The target is the bacterial phosphocarrier protein HPr: MKKFEYVIKEPVGIHARPASLLVKEASKFKSNIIIFRDEENANVKRLMSLMALGIKCSETVKFEVEGEDEEIAAEQMEKFCQLNL

The starting antibody Fv, numbered sequentially along each chain, is: VH: EVQLLESGGGLVQPGGSLRLSCAASGFTLSSYLMAWVRQAPGKGLEWVSLLIANRDIAYYADSVKGRFTISRDNSKNTLFLQMNRLRVEDTAVYFCVRYDVSNEDLSELWGRGTLVTVSS VL: DIQMTQSPSTLSASVGDRVTMTCRASQTVDILVAWYQQKPGKAPKLLIYQASDLASGIPSRFSGSGSGTEFTLTISSLQPDDVATYYCQQYDPPSTFGLGTKVEIK

Predicted complex (target, then binder):
């Protein structure tokens, strides 16, 4: 299992468009990818579950990535966050 | 019983305003994703608005952005759609929808709809 | 906005037939597609979400497939209760629906 944290810089947070982009990126990988906001979590590959977290700018999120491609998936997901969130 | 009941539809002139209500019973509205979807008579479905109720984050279709406002009143367990500067093309049955994403299965609860007619 | 083109607009088949309808997106929506059934005077009912996931309580004769821009809803053995209009929806915001496929029994 690989884990990383990220502080959201996107001014509107993870709203519909940023959320759909995050889902598309996560869907490239076979690993199970879970995002956490405090004690609440969602499967990043499920758009409606991700949107339900209502993640806002300046909030810290945690990712847990587990699967056969977890190392590359975690690396690419963290890079995606840095470039887009 | 878990249900959604829309009200507040009616006949209104172009340029007028109308406020739709969606009363939720059997569950706490603020714990869910809530939406409005409309259907013009004899036509297909059109998504209108979505509210992430626990964070007060709202989204709108381009066709209604700036004219419609989705909101809620937790004390009344009720979702609202404020519709301003109404146009003839806003004529439709408006459905209130709850999205439940718990247990990794998506389920939806739909109301029966309320008719809005915009006509001179 | 992403256009969803449904075909055919009307489909007529016999009880027991395998029925297939399609939906094409004007640009990729990956697997962010849902299918709905609507009977006259009723609210729509979710059948399929995430292109292929069967919604709770929906009979297994319904199935969905596709990714990217082309999506298919299949009814493996048409029943009288399946007479309805079927809509596809892409939910990569802003969400849009297809115009529907009306299914009839001949």
């Amino acid at each position: 299992m690989k884990k990383f944290e990220y502080v959201i810089k996107e001014p509107v947070g993870i709203h519909a468009r940023p959320a759909s982009l995050l889902v598309k990126e996560a869907s490239k990988f076979k690993s199970n990818i879970i995002i956490f906001r405090d004690e609440e979590n969602a499967n990043v590959k499920r758009l409606m579950s991700l949107m339900a977290l209502g993640i806002k700018c300046s909030e810290t999120v945690k990712f847990e990535v587990e699967g056969e491609d977890e190392e590359i998936a975690a690396e690419q997901m963290e890079k995606f966050c840095q470039l887009n969130l | 019983e878990v249900q959604l009941l829309e009200s507040g539809g009616g006949l209104v002139q172009p340029g007028g305003s109308l406020r739709l209500s969606c009363a939720a019973s059997g569950f706490t509205l603020s714990s869910y994703l809530m939406a409005w979807v409309r259907q013009a008579p004899g036509k297909g479905l059109e998504w209108v608005s979505l509210l992430i109720a626990n964070r007060d984050i709202a989204y709108y279709a381009d066709s209604v952005k700036g004219r419609f406002t989705i909101s809620r009143d937790n004390s009344k367990n009720t979702l609202f759609l404020q519709m301003n500067r109404l146009r003839v093309e806003d004529t439709a049955v408006y459905f209130c929808v709850r999205y439940d994403v718990s247990n990794e299965d998506l389920s939806e609860l739909w109301g029966r709809g309320t008719l809005v007619t915009v006509s001179s | 906005d992403i256009q969803m083109t449904q075909s055919p607009s009307t489909l007529s088949a016999s009880v027991g037939d395998r029925v297939t309808m399609t939906c094409r997106a004007s640009q990729t929506v990956d697997i962010l597609v849902a299918w709905y059934q609507q009977k006259p005077g009723k609210a729509p009912k979710l059948l399929i979400y995430q292109a292929s996931d069967l919604a709770s309580g929906i009979p297994s004769r319904f199935s969905g497939s596709g990714s990217g821009t082309e999506f298919t809803l299949t009814i493996s053995s048409l029943q009288p209760d399946d007479v309805a209009t079927y809509y596809c929806q892409q939910y990569d915001p802003p969400s849009t629906f297809g115009l529907g496929t009306k299914v009839e029994i001949k």

All structures and effects on binding described here are computed predictions, not measurements.

The first design combines two replacements, VH L33M and VL Q50R. VH L33, in CDR-H1, rests against HPr M48 and A52, while VL Q50, in CDR-L2, hydrogen-bonds to the backbone of HPr K45. Computed against the starting design, the outcome is negative for binding, so the start remains the current lead. No reliable bound arrangement emerges. A longer side chain may fit poorly at either site, but the two effects cannot be separated.

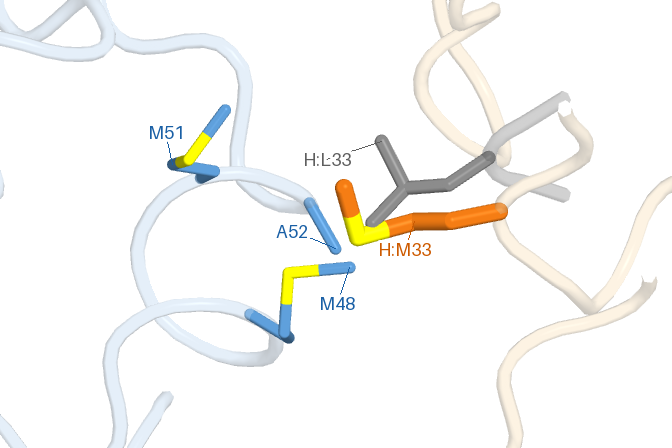
VH L33M beside HPr M48, M51 and A52, with the old side chain in gray, the new one in orange and the target residues in blue. Each close-up shows one of several predicted models, with close polar atoms joined by dashes; the text counts only contacts that most of the models share.

VH V101T alters a CDR-H3 valine that lies against HPr M48 and S49. The predicted verdict is essentially no change in binding, and valine stays. Threonine keeps both contacts and adds a hydrogen bond from its backbone to HPr S49. The two side chains have a similar branched shape, which probably lets either fill this space.

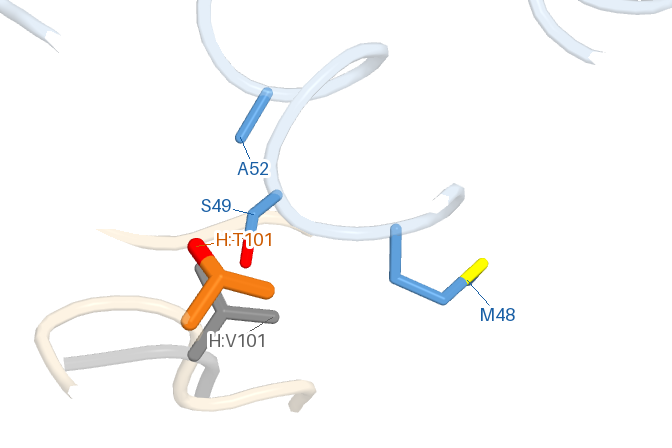
VH V101T with HPr M48, S49 and A52.

VL L32F replaces a CDR-L1 leucine that touches HPr L47. This variant's affinity is estimated to be higher than that of the current lead, and it becomes the new lead. Phenylalanine retains HPr L47 and also reaches HPr S20 and V23, while VH Y59 gains a hydrogen bond to HPr H15. The broad ring plausibly covers more of this largely nonpolar helical surface.

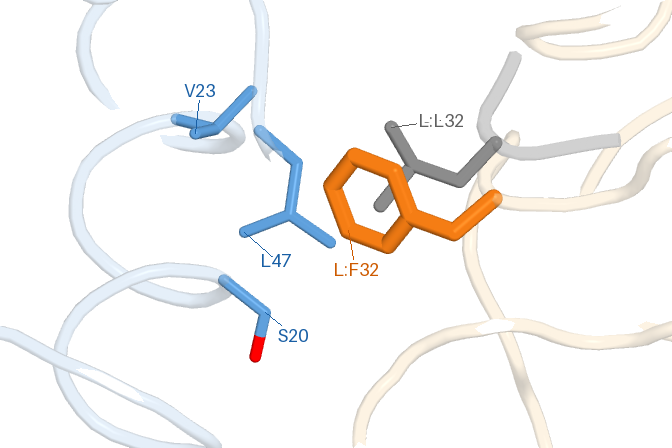
VL L32F with HPr S20, V23 and L47.

The next design pairs VH Y59A with VH N103S. VH Y59, in CDR-H2, contacts HPr H15, A16 and M51 and hydrogen-bonds to the histidine, whereas VH N103, in CDR-H3, only grazes HPr S49. With both applied, binding is expected to stay flat, and neither is kept. Neither new residue holds a steady contact, although VH I52 now meets HPr G54. The contacts do not readily explain why losing the tyrosine costs so little.

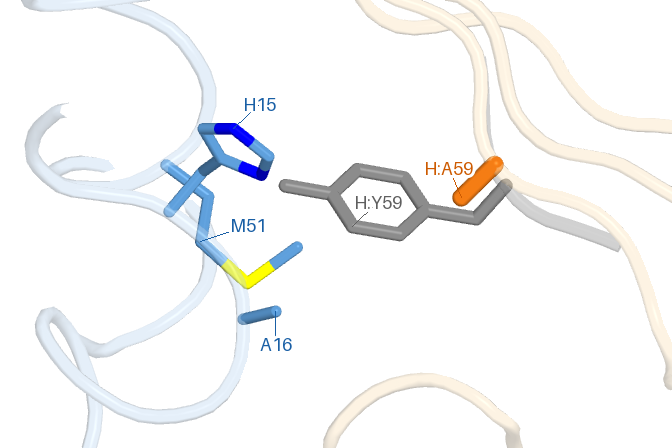
VH Y59A with HPr H15, A16 and M51.

VH N103G comes together with VL Y91F. The asparagine brushes HPr S49, and the CDR-L3 tyrosine sits against HPr L47 and M48. Predicted affinity is about unaltered, so the current lead stands. Glycine skims HPr R46 and S49, and phenylalanine keeps only HPr M48. Among other shifts, VL D30 gains a salt bridge to HPr R17 and VL D92 loses its hydrogen bond to HPr S20. The gains and losses may simply cancel.

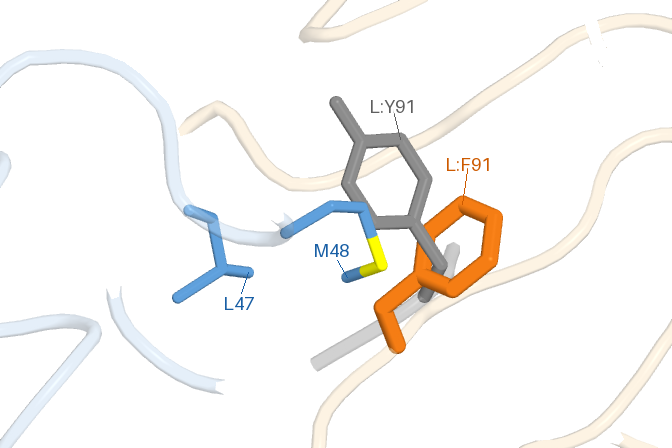
VL Y91F with HPr L47 and M48.

Another design joins VH N54S to the reversion VL F32L. VH N54, in CDR-H2, lightly touches HPr R37, E40 and A52, and VL F32 covers HPr S20, V23 and L47. The modelled consequence for complex formation is no real difference, and the current lead keeps both its residues. Serine just reaches HPr A52, and leucine makes only glancing contact with HPr S20, V23 and K24. Undoing the earlier gain might have been expected to hurt. The serine or a new hydrogen bond from VH R55 to the HPr L53 backbone may compensate, so the ring's advantage could depend on context.

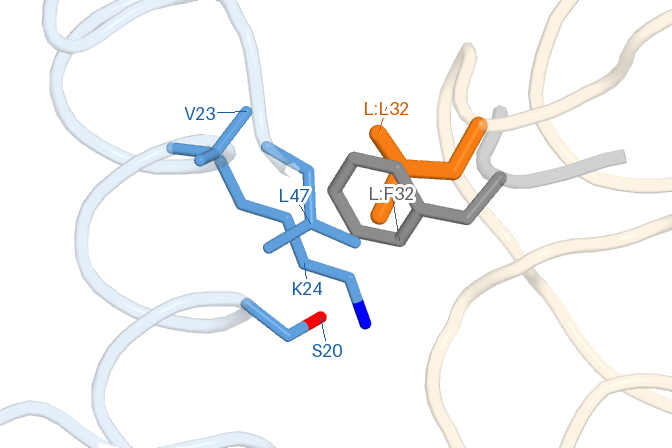
VL F32L with HPr S20, V23, K24 and L47.

VH I57S changes a CDR-H2 isoleucine lying against HPr H15, G54 and K56. Compared with the current lead, the computed result is negative for binding, and isoleucine is retained. Serine has only faint contact with HPr H15 and K56. A small polar side chain probably cannot cover these target loops as the hydrocarbon bulk of isoleucine does.

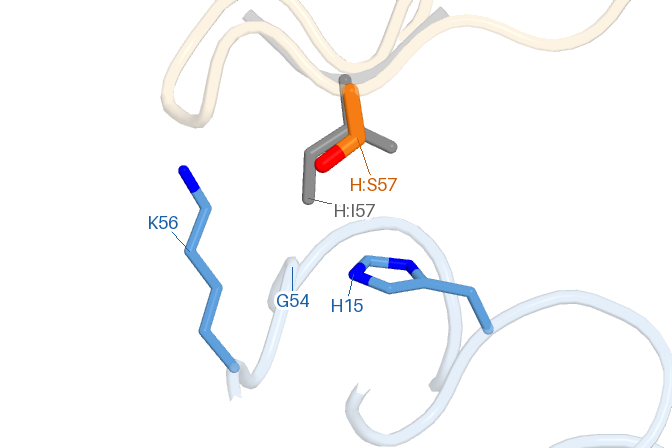
VH I57S with HPr H15, G54 and K56.

VL D53E lengthens a CDR-L2 side chain that forms a salt bridge with HPr R46. If it is introduced, the predicted verdict is no appreciable change, so aspartate stays. Glutamate makes the same salt bridge, suggesting that the flexible arginine accommodates an acid of either length.

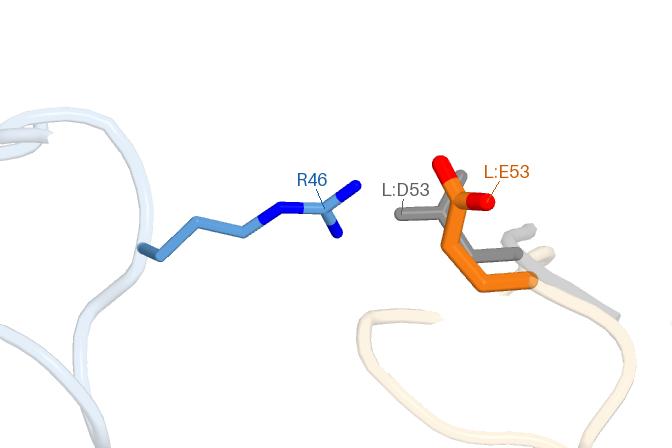
VL D53E with HPr R46.

VH L33Y puts an aromatic ring in place of the leucine that contacts HPr M48 and A52. Affinity is estimated to be lower than that of the current lead, and the design is set aside. The complex cannot be modelled with confidence, so the new contacts are unknown. Space here may suit leucine's compact shape, a reading consistent with the earlier methionine design, although that one carried a second replacement.

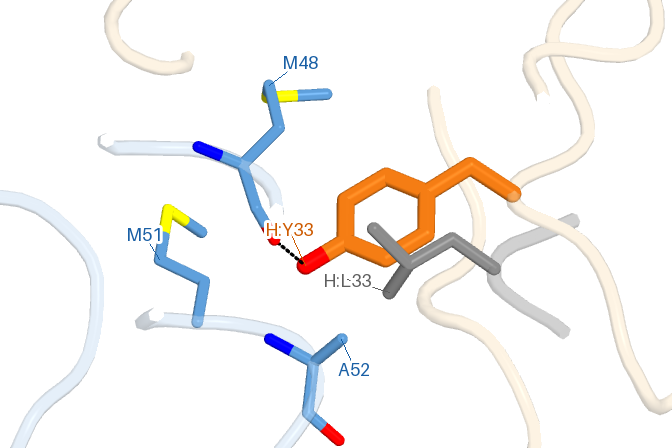
VH L33Y with HPr M48, M51 and A52.

VH R55L and VH E104D are introduced together. VH R55, in CDR-H2, forms a salt bridge with HPr E59 and a hydrogen bond to the HPr G54 backbone, and it lies against the positively charged HPr R37 and K56. VH E104, in CDR-H3, has no stable target contact. With this pair applied, binding is predicted to rise sharply, and both replacements enter the current lead.

Leucine now settles against HPr H15, G54 and K56. Aspartate contacts and hydrogen-bonds to HPr N43 and forms a salt bridge with HPr R46. Neighbouring contacts shift too, with VH L33 and I52 both meeting HPr M51. Removing arginine likely relieves charge repulsion, while the shorter acid may be better placed for its polar partners. Neither replacement is tested alone, so the credit belongs to the pair.

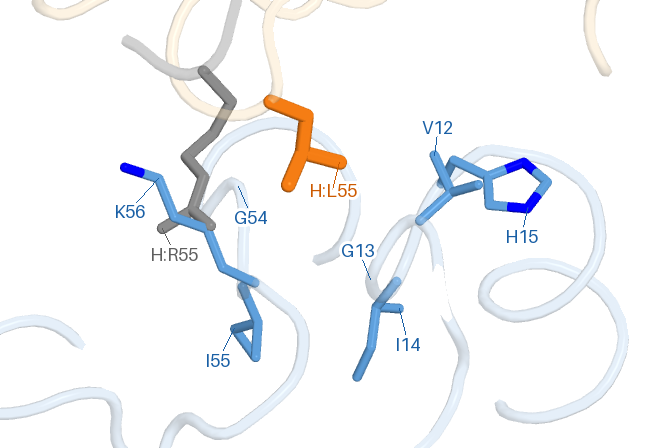
VH R55L, with the old binder laid onto the new pose, near HPr V12, H15, G54, I55 and K56.

VH I52V shortens a CDR-H2 side chain that rests on HPr M51. Predicted affinity is compromised, and isoleucine stays. Valine scarcely reaches the methionine, which suggests that isoleucine's extra carbon is needed for close nonpolar contact.

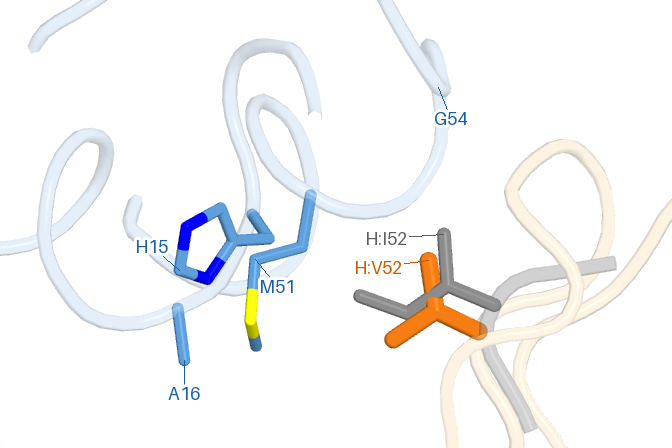
VH I52V with HPr H15, A16, M51 and G54.

VH Y99T replaces the CDR-H3 tyrosine that lies against HPr M48. The computed consequence for complex formation is a large loss, and the current lead is unchanged. No trustworthy pose is obtained for the variant. Aromatic rings pair well with methionine, and threonine is probably too short to supply that surface, though the tyrosine may also support the shape of its own loop.

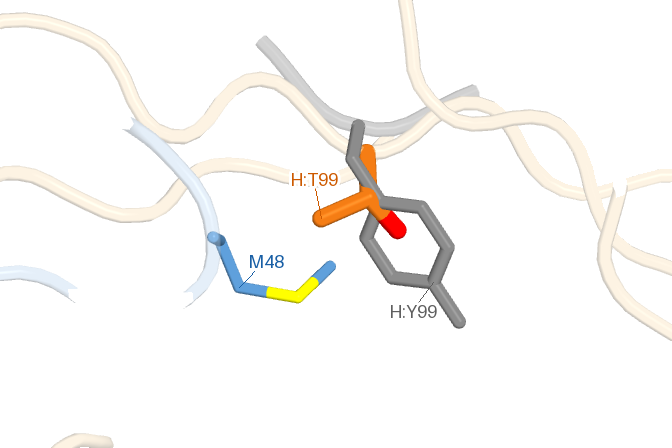
VH Y99T, with the variant laid onto the earlier design's pose, beside HPr M48.

VL F32M exchanges the ring that spans HPr S20, V23 and L47 for a flexible chain. Computed against the current lead, the outcome is strongly negative for binding, so phenylalanine remains. Methionine contacts HPr K24 and L47 but gives up HPr S20 and V23. Elsewhere, close contact is lost between VH D104 and HPr N43 and between VL D92 and HPr L47. Hydrophobicity alone appears insufficient here, and shape probably matters as well.

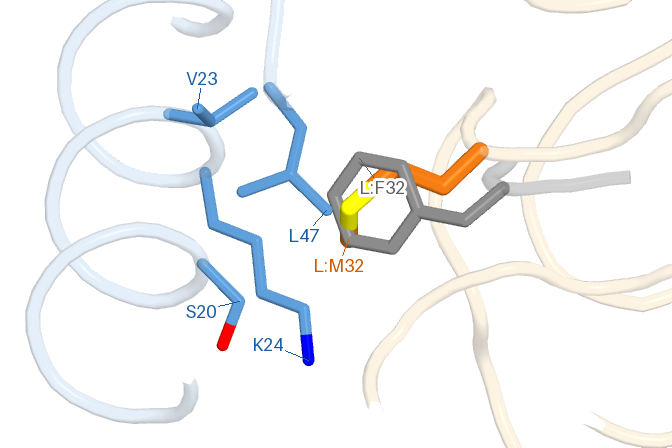
VL F32M with HPr S20, V23, K24 and L47.

VH A53P alters a CDR-H2 alanine with no lasting contact to the target. The predicted verdict for binding is improvement, and this design becomes the current lead. Proline sits against HPr A52, while VH I52 gains contact with HPr H15 and VH L55 with HPr I55. The ring adds nonpolar surface and restricts the backbone, which may hold the loop in a shape that suits its neighbours.

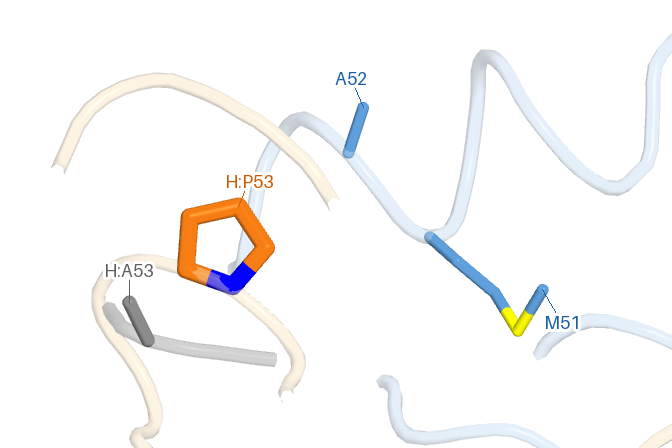
VH A53P with HPr M51 and A52.

VH N103G returns, this time with VL D92L. VH N103 now has no steady partner on the target, while VL D92, in CDR-L3, forms a salt bridge with HPr R17 and touches HPr L47. Affinity is estimated to be close to that of the current lead, and the pair is not adopted. Glycine makes no stable contact, and leucine merely brushes HPr S20 and L47. The contacts leave the result unexplained, although a salt bridge can contribute little when water competes for its charges.

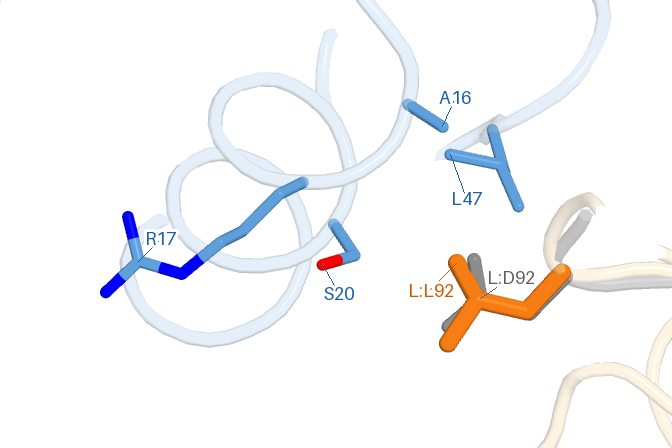
VL D92L with HPr A16, R17, S20 and L47.

VH V101T is tried again in the current lead, where valine still contacts HPr M48 and S49. Binding is expected to stay flat, and valine is kept. Threonine preserves both contacts, again suggesting that a hydroxyl is tolerated when the shape is conserved.

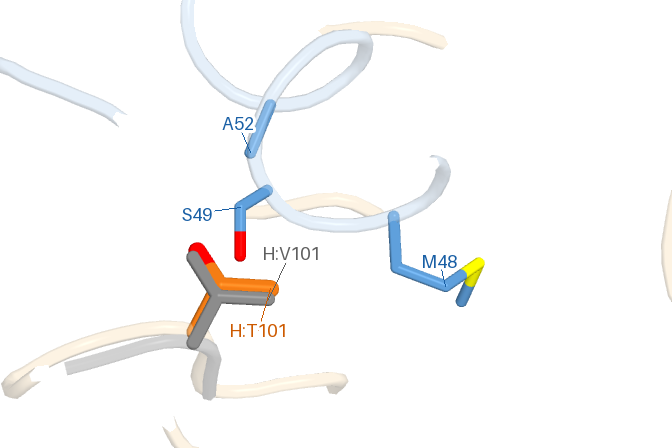
VH V101T beside HPr M48, S49 and A52.

VH L106P changes a CDR-H3 leucine that only grazes HPr M48. Predicted affinity is severely compromised, and leucine stays. Proline has no steady target contact. VH D104 loses its hydrogen bond and close contact with HPr N43, while VH N103 engages HPr N41, A42 and N43. Proline's constrained backbone probably reshapes the loop and displaces the aspartate.

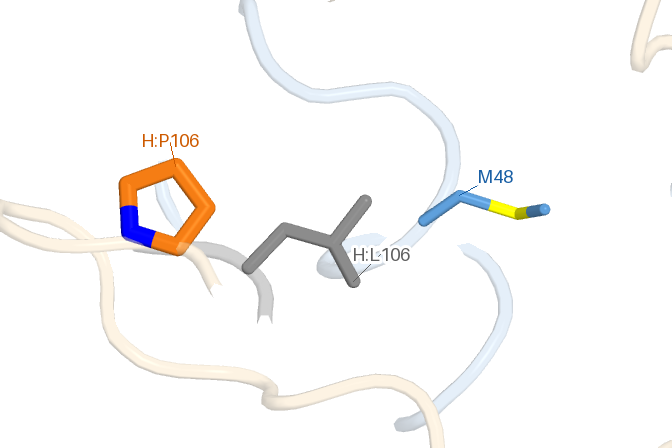
VH L106P with HPr M48.

The best design overall carries VH A53P, VH R55L, VH E104D and VL L32F. Its interface is modelled with confidence, and it is predicted to bind far better than the start.

Its sequence is: VH: EVQLLESGGGLVQPGGSLRLSCAASGFTLSSYLMAWVRQAPGKGLEWVSLLIPNLDIAYYADSVKGRFTISRDNSKNTLFLQMNRLRVEDTAVYFCVRYDVSNDDLSELWGRGTLVTVSS VL: DIQMTQSPSTLSASVGDRVTMTCRASQTVDIFVAWYQQKPGKAPKLLIYQASDLASGIPSRFSGSGSGTEFTLTISSLQPDDVATYYCQQYDPPSTFGLGTKVEIK

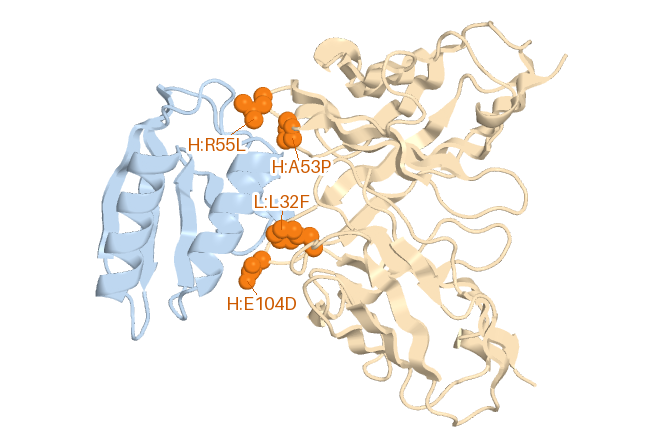
The whole final complex, with HPr in pale blue, the binder in pale orange and the side chains that differ from the start as orange spheres.

The predictions favor a binder that covers the nonpolar helical patch of HPr L47, M48, M51 and A52 with closely fitting side chains. That means aromatic rings at VH 99 and VL 32, leucine at VH 33, isoleucine at VH 52 and proline at VH 53. Toward the target loops around H15 and G54, they favor isoleucine at VH 57 and leucine at VH 55. That leucine is supported only jointly with aspartate at VH 104, which engages HPr N43 and R46.

There is more latitude elsewhere. VL 53 accepts either acid and VH 101 accepts valine or threonine, while paired replacements involving VH 59, VH 103, VL 91 and VL 92 leave predicted binding about level. The predictions argue against shrinking VH 52, 57 or 99, against tyrosine at VH 33 or methionine at VL 32, and against proline at VH 106. A positive charge beside HPr R37 and K56 is probably also best avoided.